# Nanobody design against a Eubacteriales DUF3006 domain-containing protein

Target, a DUF3006 domain-containing protein from Eubacteriales: MDEFFVVDRVENNIAVLECPDGKFLNVEVDSLPFKVREGNVLLKQSDGTFTLSNDEEKKRKAQAYSLQEKIFGNR

Starting nanobody, numbered sequentially along its chain: QVQLQESGGGLVQPGGSLRLSCAASGRSISTAFMSWFRQAPGKEREFVATARGSDGSTFYADSVQGRFTVSRDNAKNTVYLQMNSLKPEDTAVYYCAILAITASGNPEAYWGQGTQVTVSS

The two are predicted to dock like this:
Amino acid sequence: MDEFFVVDRVENNIAVLECPDGKFLNVEVDSLPFKVREGNVLLKQSDGTFTLSNDEEKKRKAQAYSLQEKIFGNR
Amino acid sequence: QVQLQESGGGLVQPGGSLRLSCAASGRSISTAFMSWFRQAPGKEREFVATARGSDGSTFYADSVQGRFTVSRDNAKNTVYLQMNSLKPEDTAVYYCAILAITASGNPEAYWGQGTQVTVSS
Repeated sequence: MDEFFVVDRVENNIAVLECPDGKFLNVEVDSLPFKVREGNVLLKQSDGTFTLSNDEEKKRKAQAYSLQEKIFGNR
Repeated sequence: QVQLQESGGGLVQPGGSLRLSCAASGRSISTAFMSWFRQAPGKEREFVATARGSDGSTFYADSVQGRFTVSRDNAKNTVYLQMNSLKPEDTAVYYCAILAITASGNPEAYWGQGTQVTVSS
């Protein structure tokens, strides 16, 4: 339902976003109404604009930590 | 498309050192979990070390603690494994892997092709 995009990297005023379908989309940093950094999660609104989703970013980091603990043991 | 390429393996005497590299392309490693695994002949693949992108923390298997150091260079999109005080028991193919949550929310693991490390007199 929600379309989340992940900031993969920021290079030369370009934010490279991972799309839900696994492809990458280049967006000019200056076109966004907020500052972005690698790892940010953006929610695409129905009108095509992006918002910064701090809660989803935190959720995904927690998922990754939990999975890593199950596989590797958190030593 | 994500690709990982390990390098730096080779033949070394016991007590020697090697530095493995894992160069990534197709995505940034700055926030990913980057891990090293190894597989000796006739054995199951085992965890060696991990470097977390989010807080910079590292974790090591007990068998390598104090001898191996994982590090990263985000500008080169590369992870390193410094292996010191090598023992014959460290002989294995070493693999790097990325563990990440995709934009769609699915966990994904990406693996390199491996690099051989042989520790022998």

All structures and binding effects here came from computation, not measurement.

## Serine 30 to threonine, leucine 99 to isoleucine, glycine 105 to asparagine

Binder Ser30 hydrogen-bonded to target Glu38. In CDR3, Leu99 rested on the target's helical Leu67 and Gln68, and Gly105 grazed target Arg60. Predicted affinity after these mutations turned out about the same, so the starting design remained the parent. Thr30 lost the hydrogen bond, while Ile99 additionally reached target Ala64 and Phe72. Gain and loss may have cancelled.

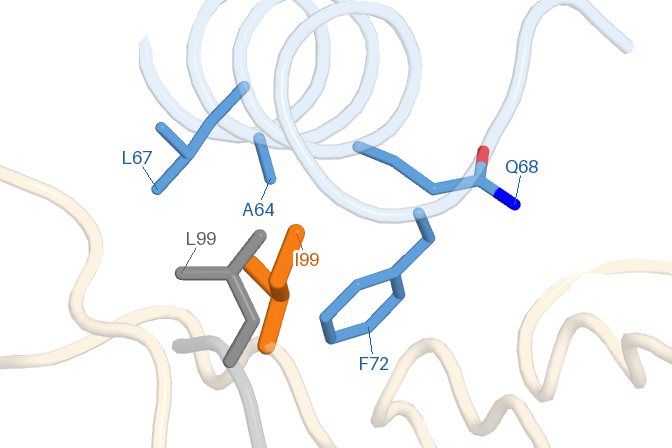
Leucine 99 to isoleucine beside target Ala64, Leu67, Gln68 and Phe72, with the old side chain gray, the new one orange and target residues blue. Dashes in these pictures mark polar contacts in a single prediction; a bond that most other predictions lack is treated as absent in the text.

## Serine 28 to asparagine, arginine 52 to alanine, proline 107 to valine

Binder Ser28 bonded through its backbone to target Asp8, Arg52 touched target Tyr65 and bonded to Gln68, and Pro107 lay against target Leu67. In modelled binding, these mutations made the binder superior to the parent, and all were kept.

The Asn28 side chain bonded to the backbone of target Asp8, while Ala52 and Val107 touched little. Binder Thr50 and Phe59 gained contact with target Gln68 and Tyr65, respectively. Removing the long arginine may have let CDR2 settle against the helix, though no mutation was tested alone.

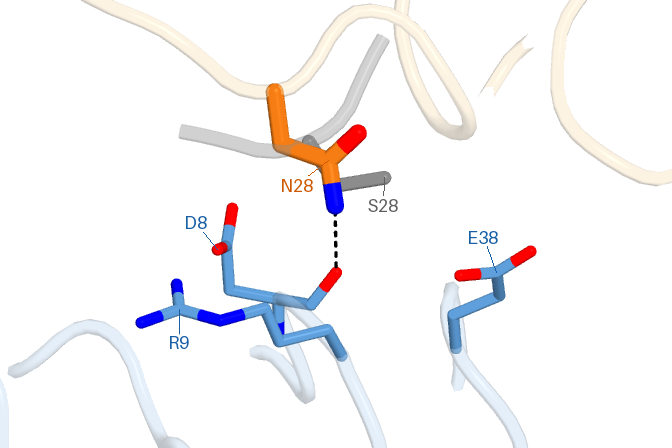
Serine 28 to asparagine near target Asp8, Arg9 and Glu38.

## Serine 35 to leucine, leucine 99 to glutamate, threonine 102 to arginine

Binder Ser35 bonded to target Gln68, Leu99 covered target Ala64, Leu67, Gln68 and Phe72, and the Thr102 backbone bonded to target Arg60. Benchmarked against the parent, this variant ranked far lower for predicted binding. No reliable complex emerged. Burying glutamate against a largely nonpolar helix face was one plausible cost.

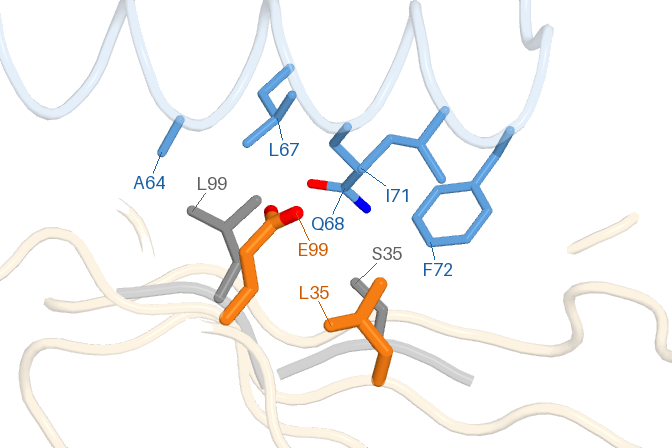
Leucine 99 to glutamate and serine 35 to leucine near target Leu67, Gln68 and Phe72.

## Threonine 31 to arginine, threonine 102 to proline, alanine 109 to leucine

Binder Thr31 touched target Glu38, Thr102 made its backbone bond to target Arg60, and Ala109 met target Phe72. Under these mutations, computed binding was worse. Arg31 lay against target Gly39 without forming a salt bridge, and the other two positions kept their contacts. Binder Ala97 and Ser104 lost target Phe72 and Pro20, respectively, suggesting a disturbed CDR3 fit.

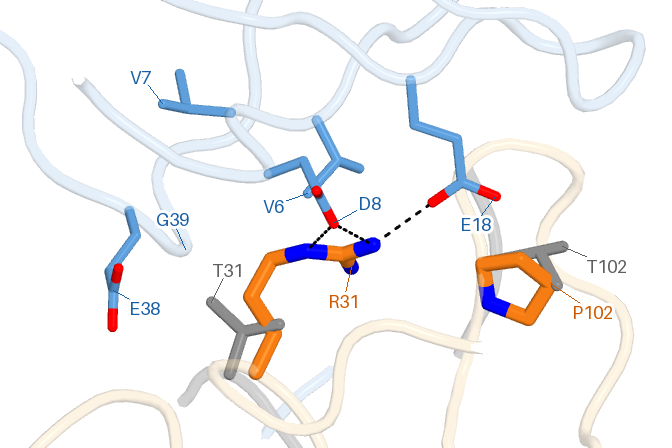
Threonine 31 to arginine and threonine 102 to proline near target Val6, Glu18, Glu38 and Gly39.

## Threonine 31 to glycine, threonine 50 to asparagine

Binder Thr31 leaned on target Glu38, and Thr50 in CDR2 both touched and bonded to target Gln68. Predicted affinity turned out far lower, with no dependable pose. Glycine may have loosened CDR1, or asparagine may have misplaced the polar group that met the helix.

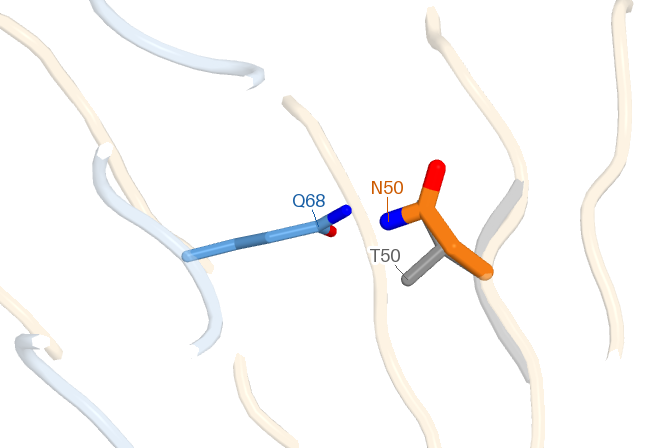
Threonine 50 to asparagine beside target Gln68, with the variant laid onto the parent's pose.

## Serine 35 to proline, isoleucine 98 to valine, isoleucine 101 to leucine

Binder Ser35 bonded to target Gln68, Ile98 brushed target Phe72, and Ile101 sat against target Arg60, Gln63 and Ala64. This combination was predicted to leave the binder far inferior to the parent. Its placement was uncertain. Proline, which removes both a hydroxyl and a backbone hydrogen-bond donor, seemed the most disruptive of the three.

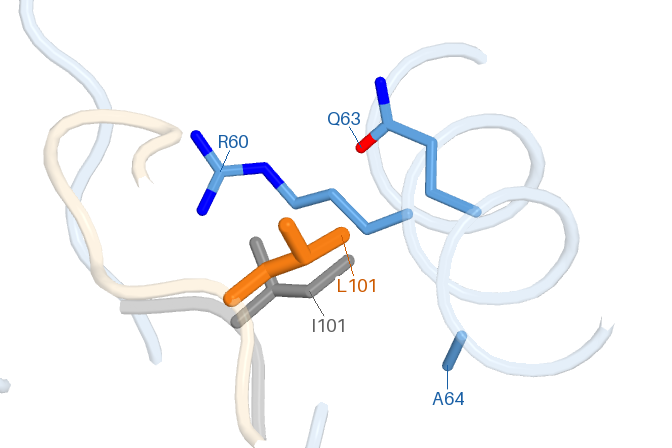
Isoleucine 101 to leucine beside target Arg60, Gln63 and Ala64.

## Serine 54 to arginine, serine 104 to isoleucine, valine 107 to phenylalanine

Binder Ser54 touched target Glu38, Ser104 touched target Pro20, and Val107 skimmed target Gln63, Leu67 and Ile71. Against the parent, the variant ranked far lower in modelled binding and could not be placed with confidence. All three side chains grew, so crowding was a possible cause.

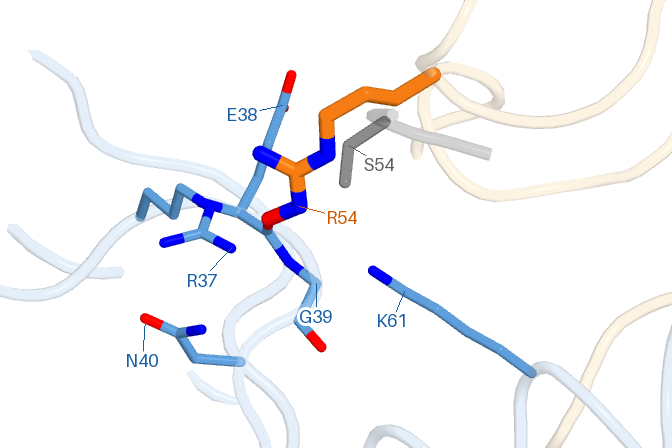
Serine 54 to arginine near target Arg37, Glu38 and Lys61.

## Asparagine 28 to arginine, alanine 97 to leucine, alanine 103 to glutamate

Binder Asn28 bonded to the backbone of target Asp8, and Ala97 met target Phe72. Ala103 nestled against target Phe5, Glu18 and Cys19, with backbone bonds to Glu18 and Arg60. Under these mutations, expected binding was far worse, and no convincing complex formed. Glu103 would have put bulk and negative charge in a snug site beside another glutamate, perhaps enough to explain the loss.

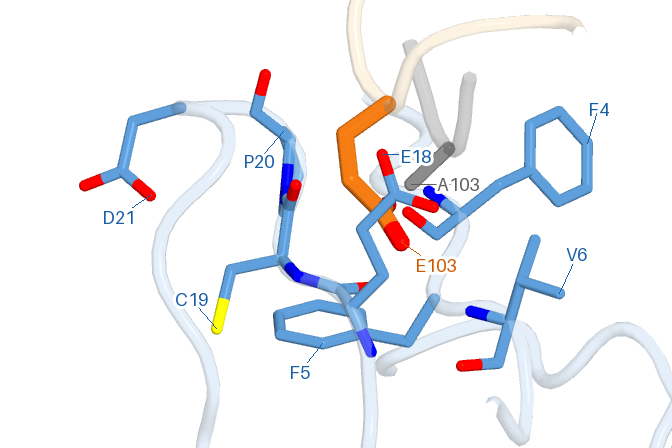
Alanine 103 to glutamate near target Phe5, Glu18 and Cys19, overlaid on the parent's pose.

## Serine 104 to leucine

Binder Ser104 in CDR3 rested on Pro20 in a target loop. Computed affinity following this mutation turned out lower. Leucine kept that contact, but binder Thr50 lost its packing on target Gln68, and Ala103 lost target Phe5. The larger, nonpolar side chain apparently unsettled the fit without gaining a partner.

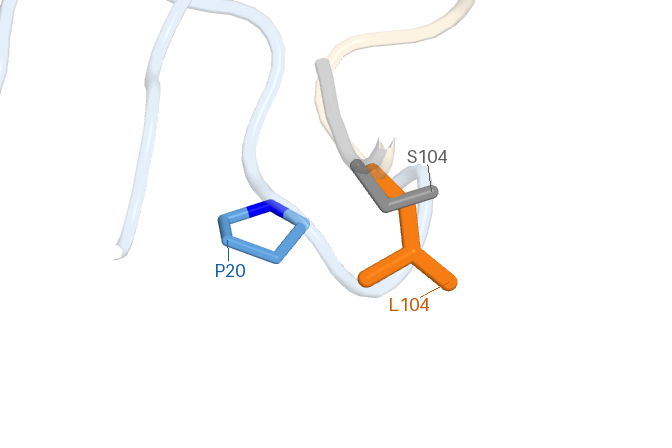
Serine 104 to leucine beside target Pro20.

## Asparagine 28 to aspartate, phenylalanine 59 to tryptophan

Binder Asn28 bonded to the backbone of target Asp8, and Phe59 lay on target Tyr65. In predicted binding, the pair made the binder far inferior to the parent, leaving its pose unresolved. Aspartate would have replaced a hydrogen-bond donor with a negative charge beside an acidic residue, though tryptophan's bulk could also have been responsible.

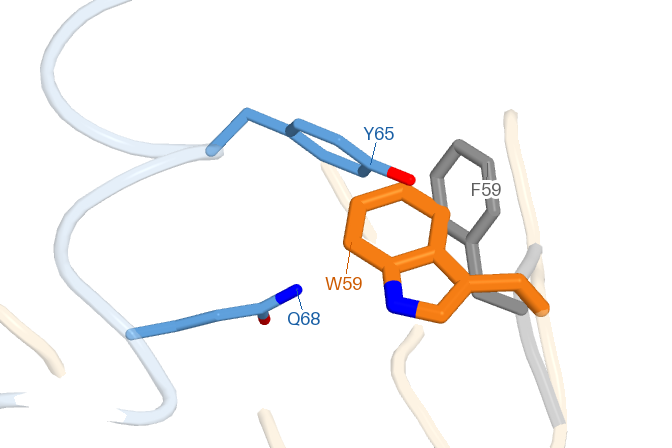
Phenylalanine 59 to tryptophan near target Tyr65 and Gln68, overlaid on the parent's pose.

## Glycine 105 to proline, asparagine 106 to proline

In the binder's CDR3, Gly105 grazed target Arg60 and Asn106 had no lasting contact. The double-proline variant ranked higher for predicted binding and became the parent.

Pro106 settled on target Arg60, while Pro105 made no consistent contact. Binder Asn28 gained bonds to target Asp8 and Glu38, and Phe47 met target Phe72, although some other helix contacts lapsed. Proline restricts the backbone, so the pair may have held CDR3 in a shape suited to binding.

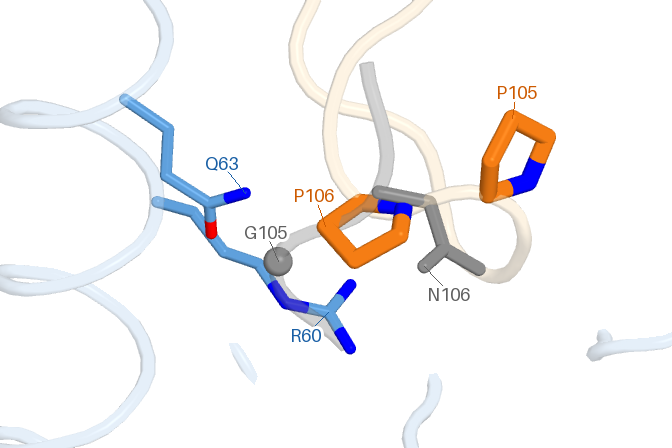
Glycine 105 and asparagine 106 to proline near target Arg60 and Gln63, with the old binder laid onto the new pose.

## Proline 106 to glycine

Binder Pro106 sat against target Arg60. With glycine there, modelled binding was worse. Gly106 only brushed that arginine, although binder Val107 now touched it. Proline's ring thus seemed to matter, through packing, stiffness or both.

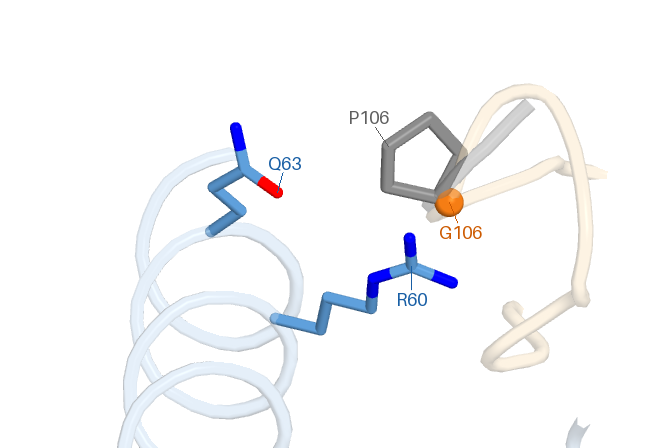
Proline 106 to glycine beside target Arg60 and Gln63.

## Proline 106 to tyrosine

This mutation replaced the same binder proline on target Arg60 with an aromatic residue. Predicted affinity turned out far lower, without a trustworthy pose. Taken with the glycine variant, this suggested that the site suited a compact, rigid residue.

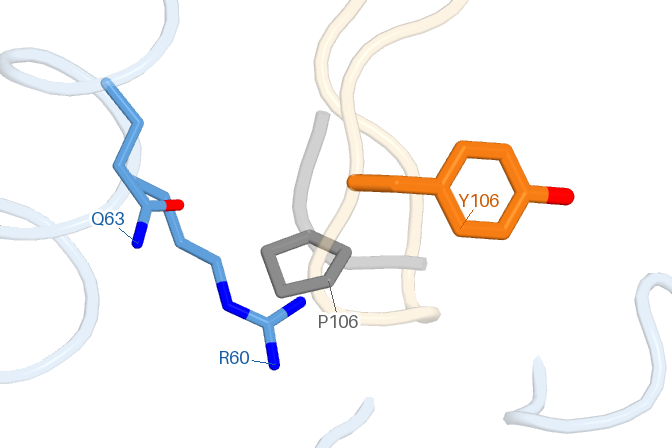
Proline 106 to tyrosine beside target Arg60 and Gln63.

## Glutamate 108 to tyrosine

Binder Glu108 in CDR3 had no stable target partner. In computed binding, tyrosine made the binder superior to the parent, and it was carried forward.

Tyr108 hydrogen-bonded to target Gln68 and the pose shifted. Binder Val2 and Arg27 reached target Phe24, and Phe47 reached target Ile71, while Ala103 let go of target Glu18 and Leu99 of Gln68. A neutral ring with a polar tip probably suited this partly nonpolar helix face better than an unpaired charge.

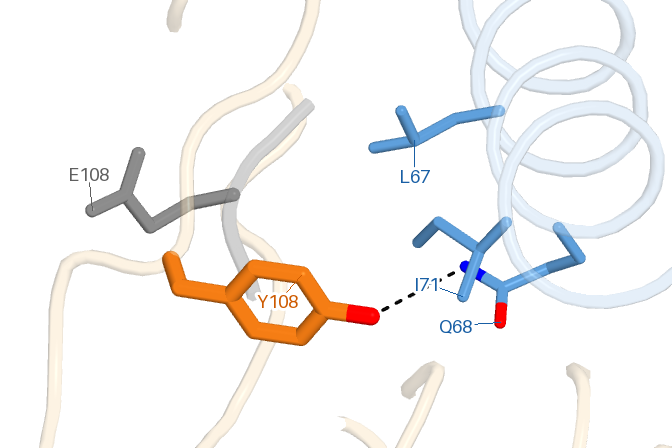
Glutamate 108 to tyrosine near target Leu67, Gln68 and Ile71.

## Arginine 27 to tyrosine, methionine 34 to valine, serine 57 to alanine

Binder Arg27 in CDR1 formed a salt bridge with target Glu18 and touched Phe24. Met34 had no steady partner, and Ser57 skimmed target Tyr65. Benchmarked against the parent, this variant ranked higher for predicted binding and replaced it.

Tyr27 hydrogen-bonded to target Glu18 and lay against both it and Phe24, plausibly suiting this mixed acidic and aromatic patch. Val34 and Ala57 gained no contacts, but indirect contributions could not be excluded.

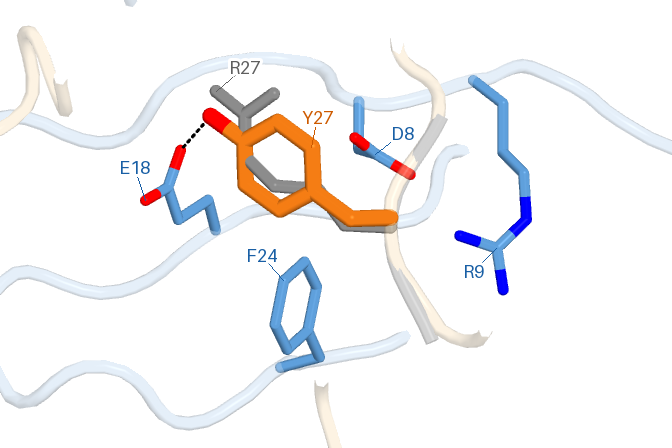
Arginine 27 to tyrosine near target Asp8, Glu18 and Phe24.

## Tyrosine 27 to arginine, asparagine 28 to serine, proline 106 to serine

Binder Tyr27 engaged target Glu18 and Phe24, Asn28 bonded to target Asp8 and Glu38, and Pro106 now rested on target Gln63 and Ala64. Under these mutations, predicted binding was far worse.

Arg27 formed salt bridges with target Asp8 and Glu18, but Ser28 lacked the bond to the Asp8 backbone. Ser106 lost steady contact, and binder Ser104 lost its bond to target Gln63. The salt bridges apparently could not offset these losses, which echoed the earlier sensitivity of position 106.

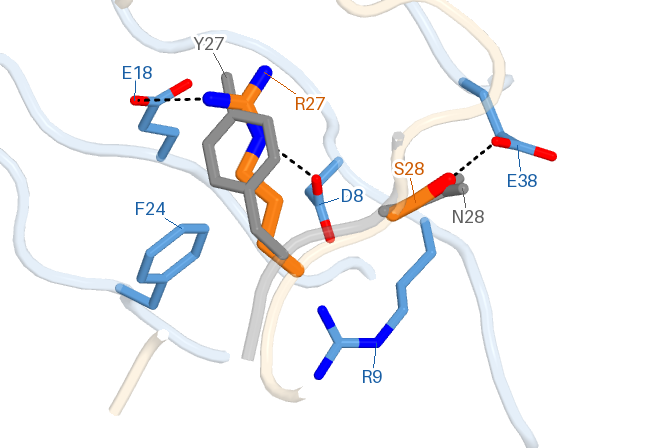
Tyrosine 27 to arginine and asparagine 28 to serine near target Asp8, Glu18, Phe24 and Glu38.

## Proline 105 to asparagine, tyrosine 108 to phenylalanine

Binder Pro105 lightly touched target Gln63, and Tyr108 bonded to target Gln68. Modelled affinity turned out far lower, and the pose was unreliable. Phenylalanine lacks tyrosine's hydroxyl and asparagine lacks proline's rigidity, so either could have been responsible.

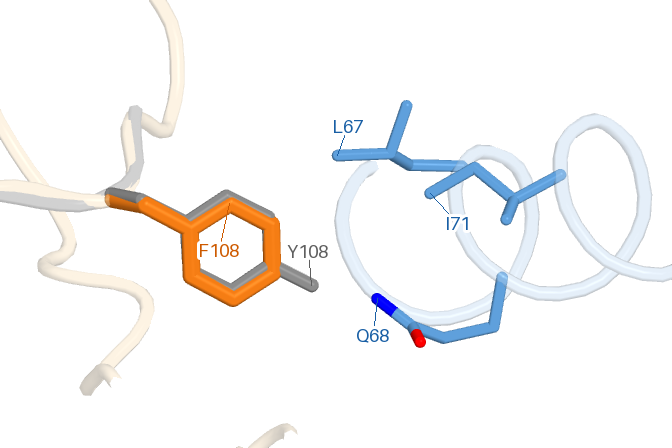
Tyrosine 108 to phenylalanine near target Leu67, Gln68 and Ile71, overlaid on the parent's pose.

## Serine 30 to histidine, threonine 102 to isoleucine

Binder Ser30 grazed target Glu38, while Thr102 fitted against target Val6, Glu18 and Cys19 and bonded through its backbone to Arg60. These mutations were predicted to make the binder far inferior to the parent. No credible complex resulted. Isoleucine may have overfilled a partly polar site, though histidine's effect was not separated.

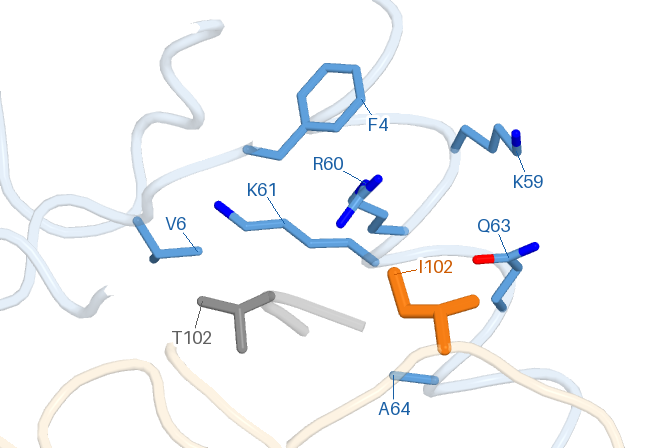
Threonine 102 to isoleucine near target Phe4, Val6 and Arg60, overlaid on the parent's pose.

## The final design and what the target favored

Best design: QVQLQESGGGLVQPGGSLRLSCAASGYNISTAFVSWFRQAPGKEREFVATAAGSDGATFYADSVQGRFTVSRDNAKNTVYLQMNSLKPEDTAVYYCAILAITASPPVYAYWGQGTQVTVSS

This binder carried Tyr27, Asn28, Val34, Ala52, Ala57, Pro105, Pro106, Val107 and Tyr108. Its predicted binding ranked far above the starting design's, with a confidently modelled interface.

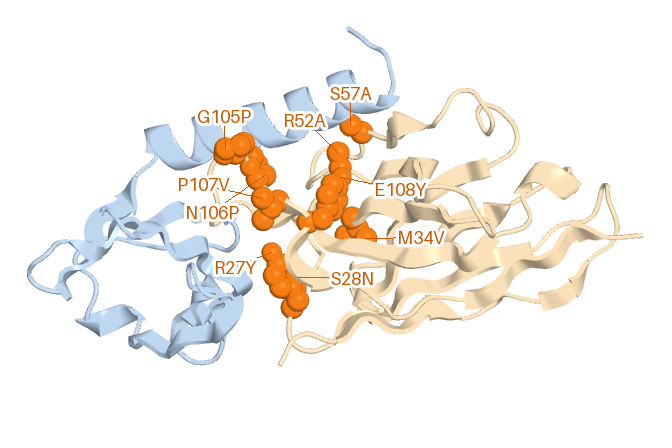
The final complex, with the target pale blue, the binder pale orange and side chains that differ from the start as orange spheres.

The predictions favored a binder spanning the target's strands and helix. On the strand side, they favored binder Tyr27 against target Glu18 and Phe24, and the neutral amide of Asn28 at target Asp8 and Glu38. Binder Ile101 and Thr102 bridged the two surfaces, touching target Val6 and bonding through their backbones to Arg60.

Along the helix, nonpolar binder residues Phe33, Phe47, Phe59 and Leu99 together covered target Ala64, Tyr65, Leu67, Ile71 and Phe72. Hydroxyls suited the polar spots, with binder Thr50 and Tyr108 bonding to target Gln68 and Ser104 to target Gln63. The clearest single-mutation evidence favored tyrosine at binder position 108, proline at 106 and serine over leucine at 104.

The predictions argued against replacing Pro106 and against adding bulk at binder positions 102 to 104. They also disfavored acidic residues at 28, 99 and 103, although those, like the mutations at 102, were only tried in combination.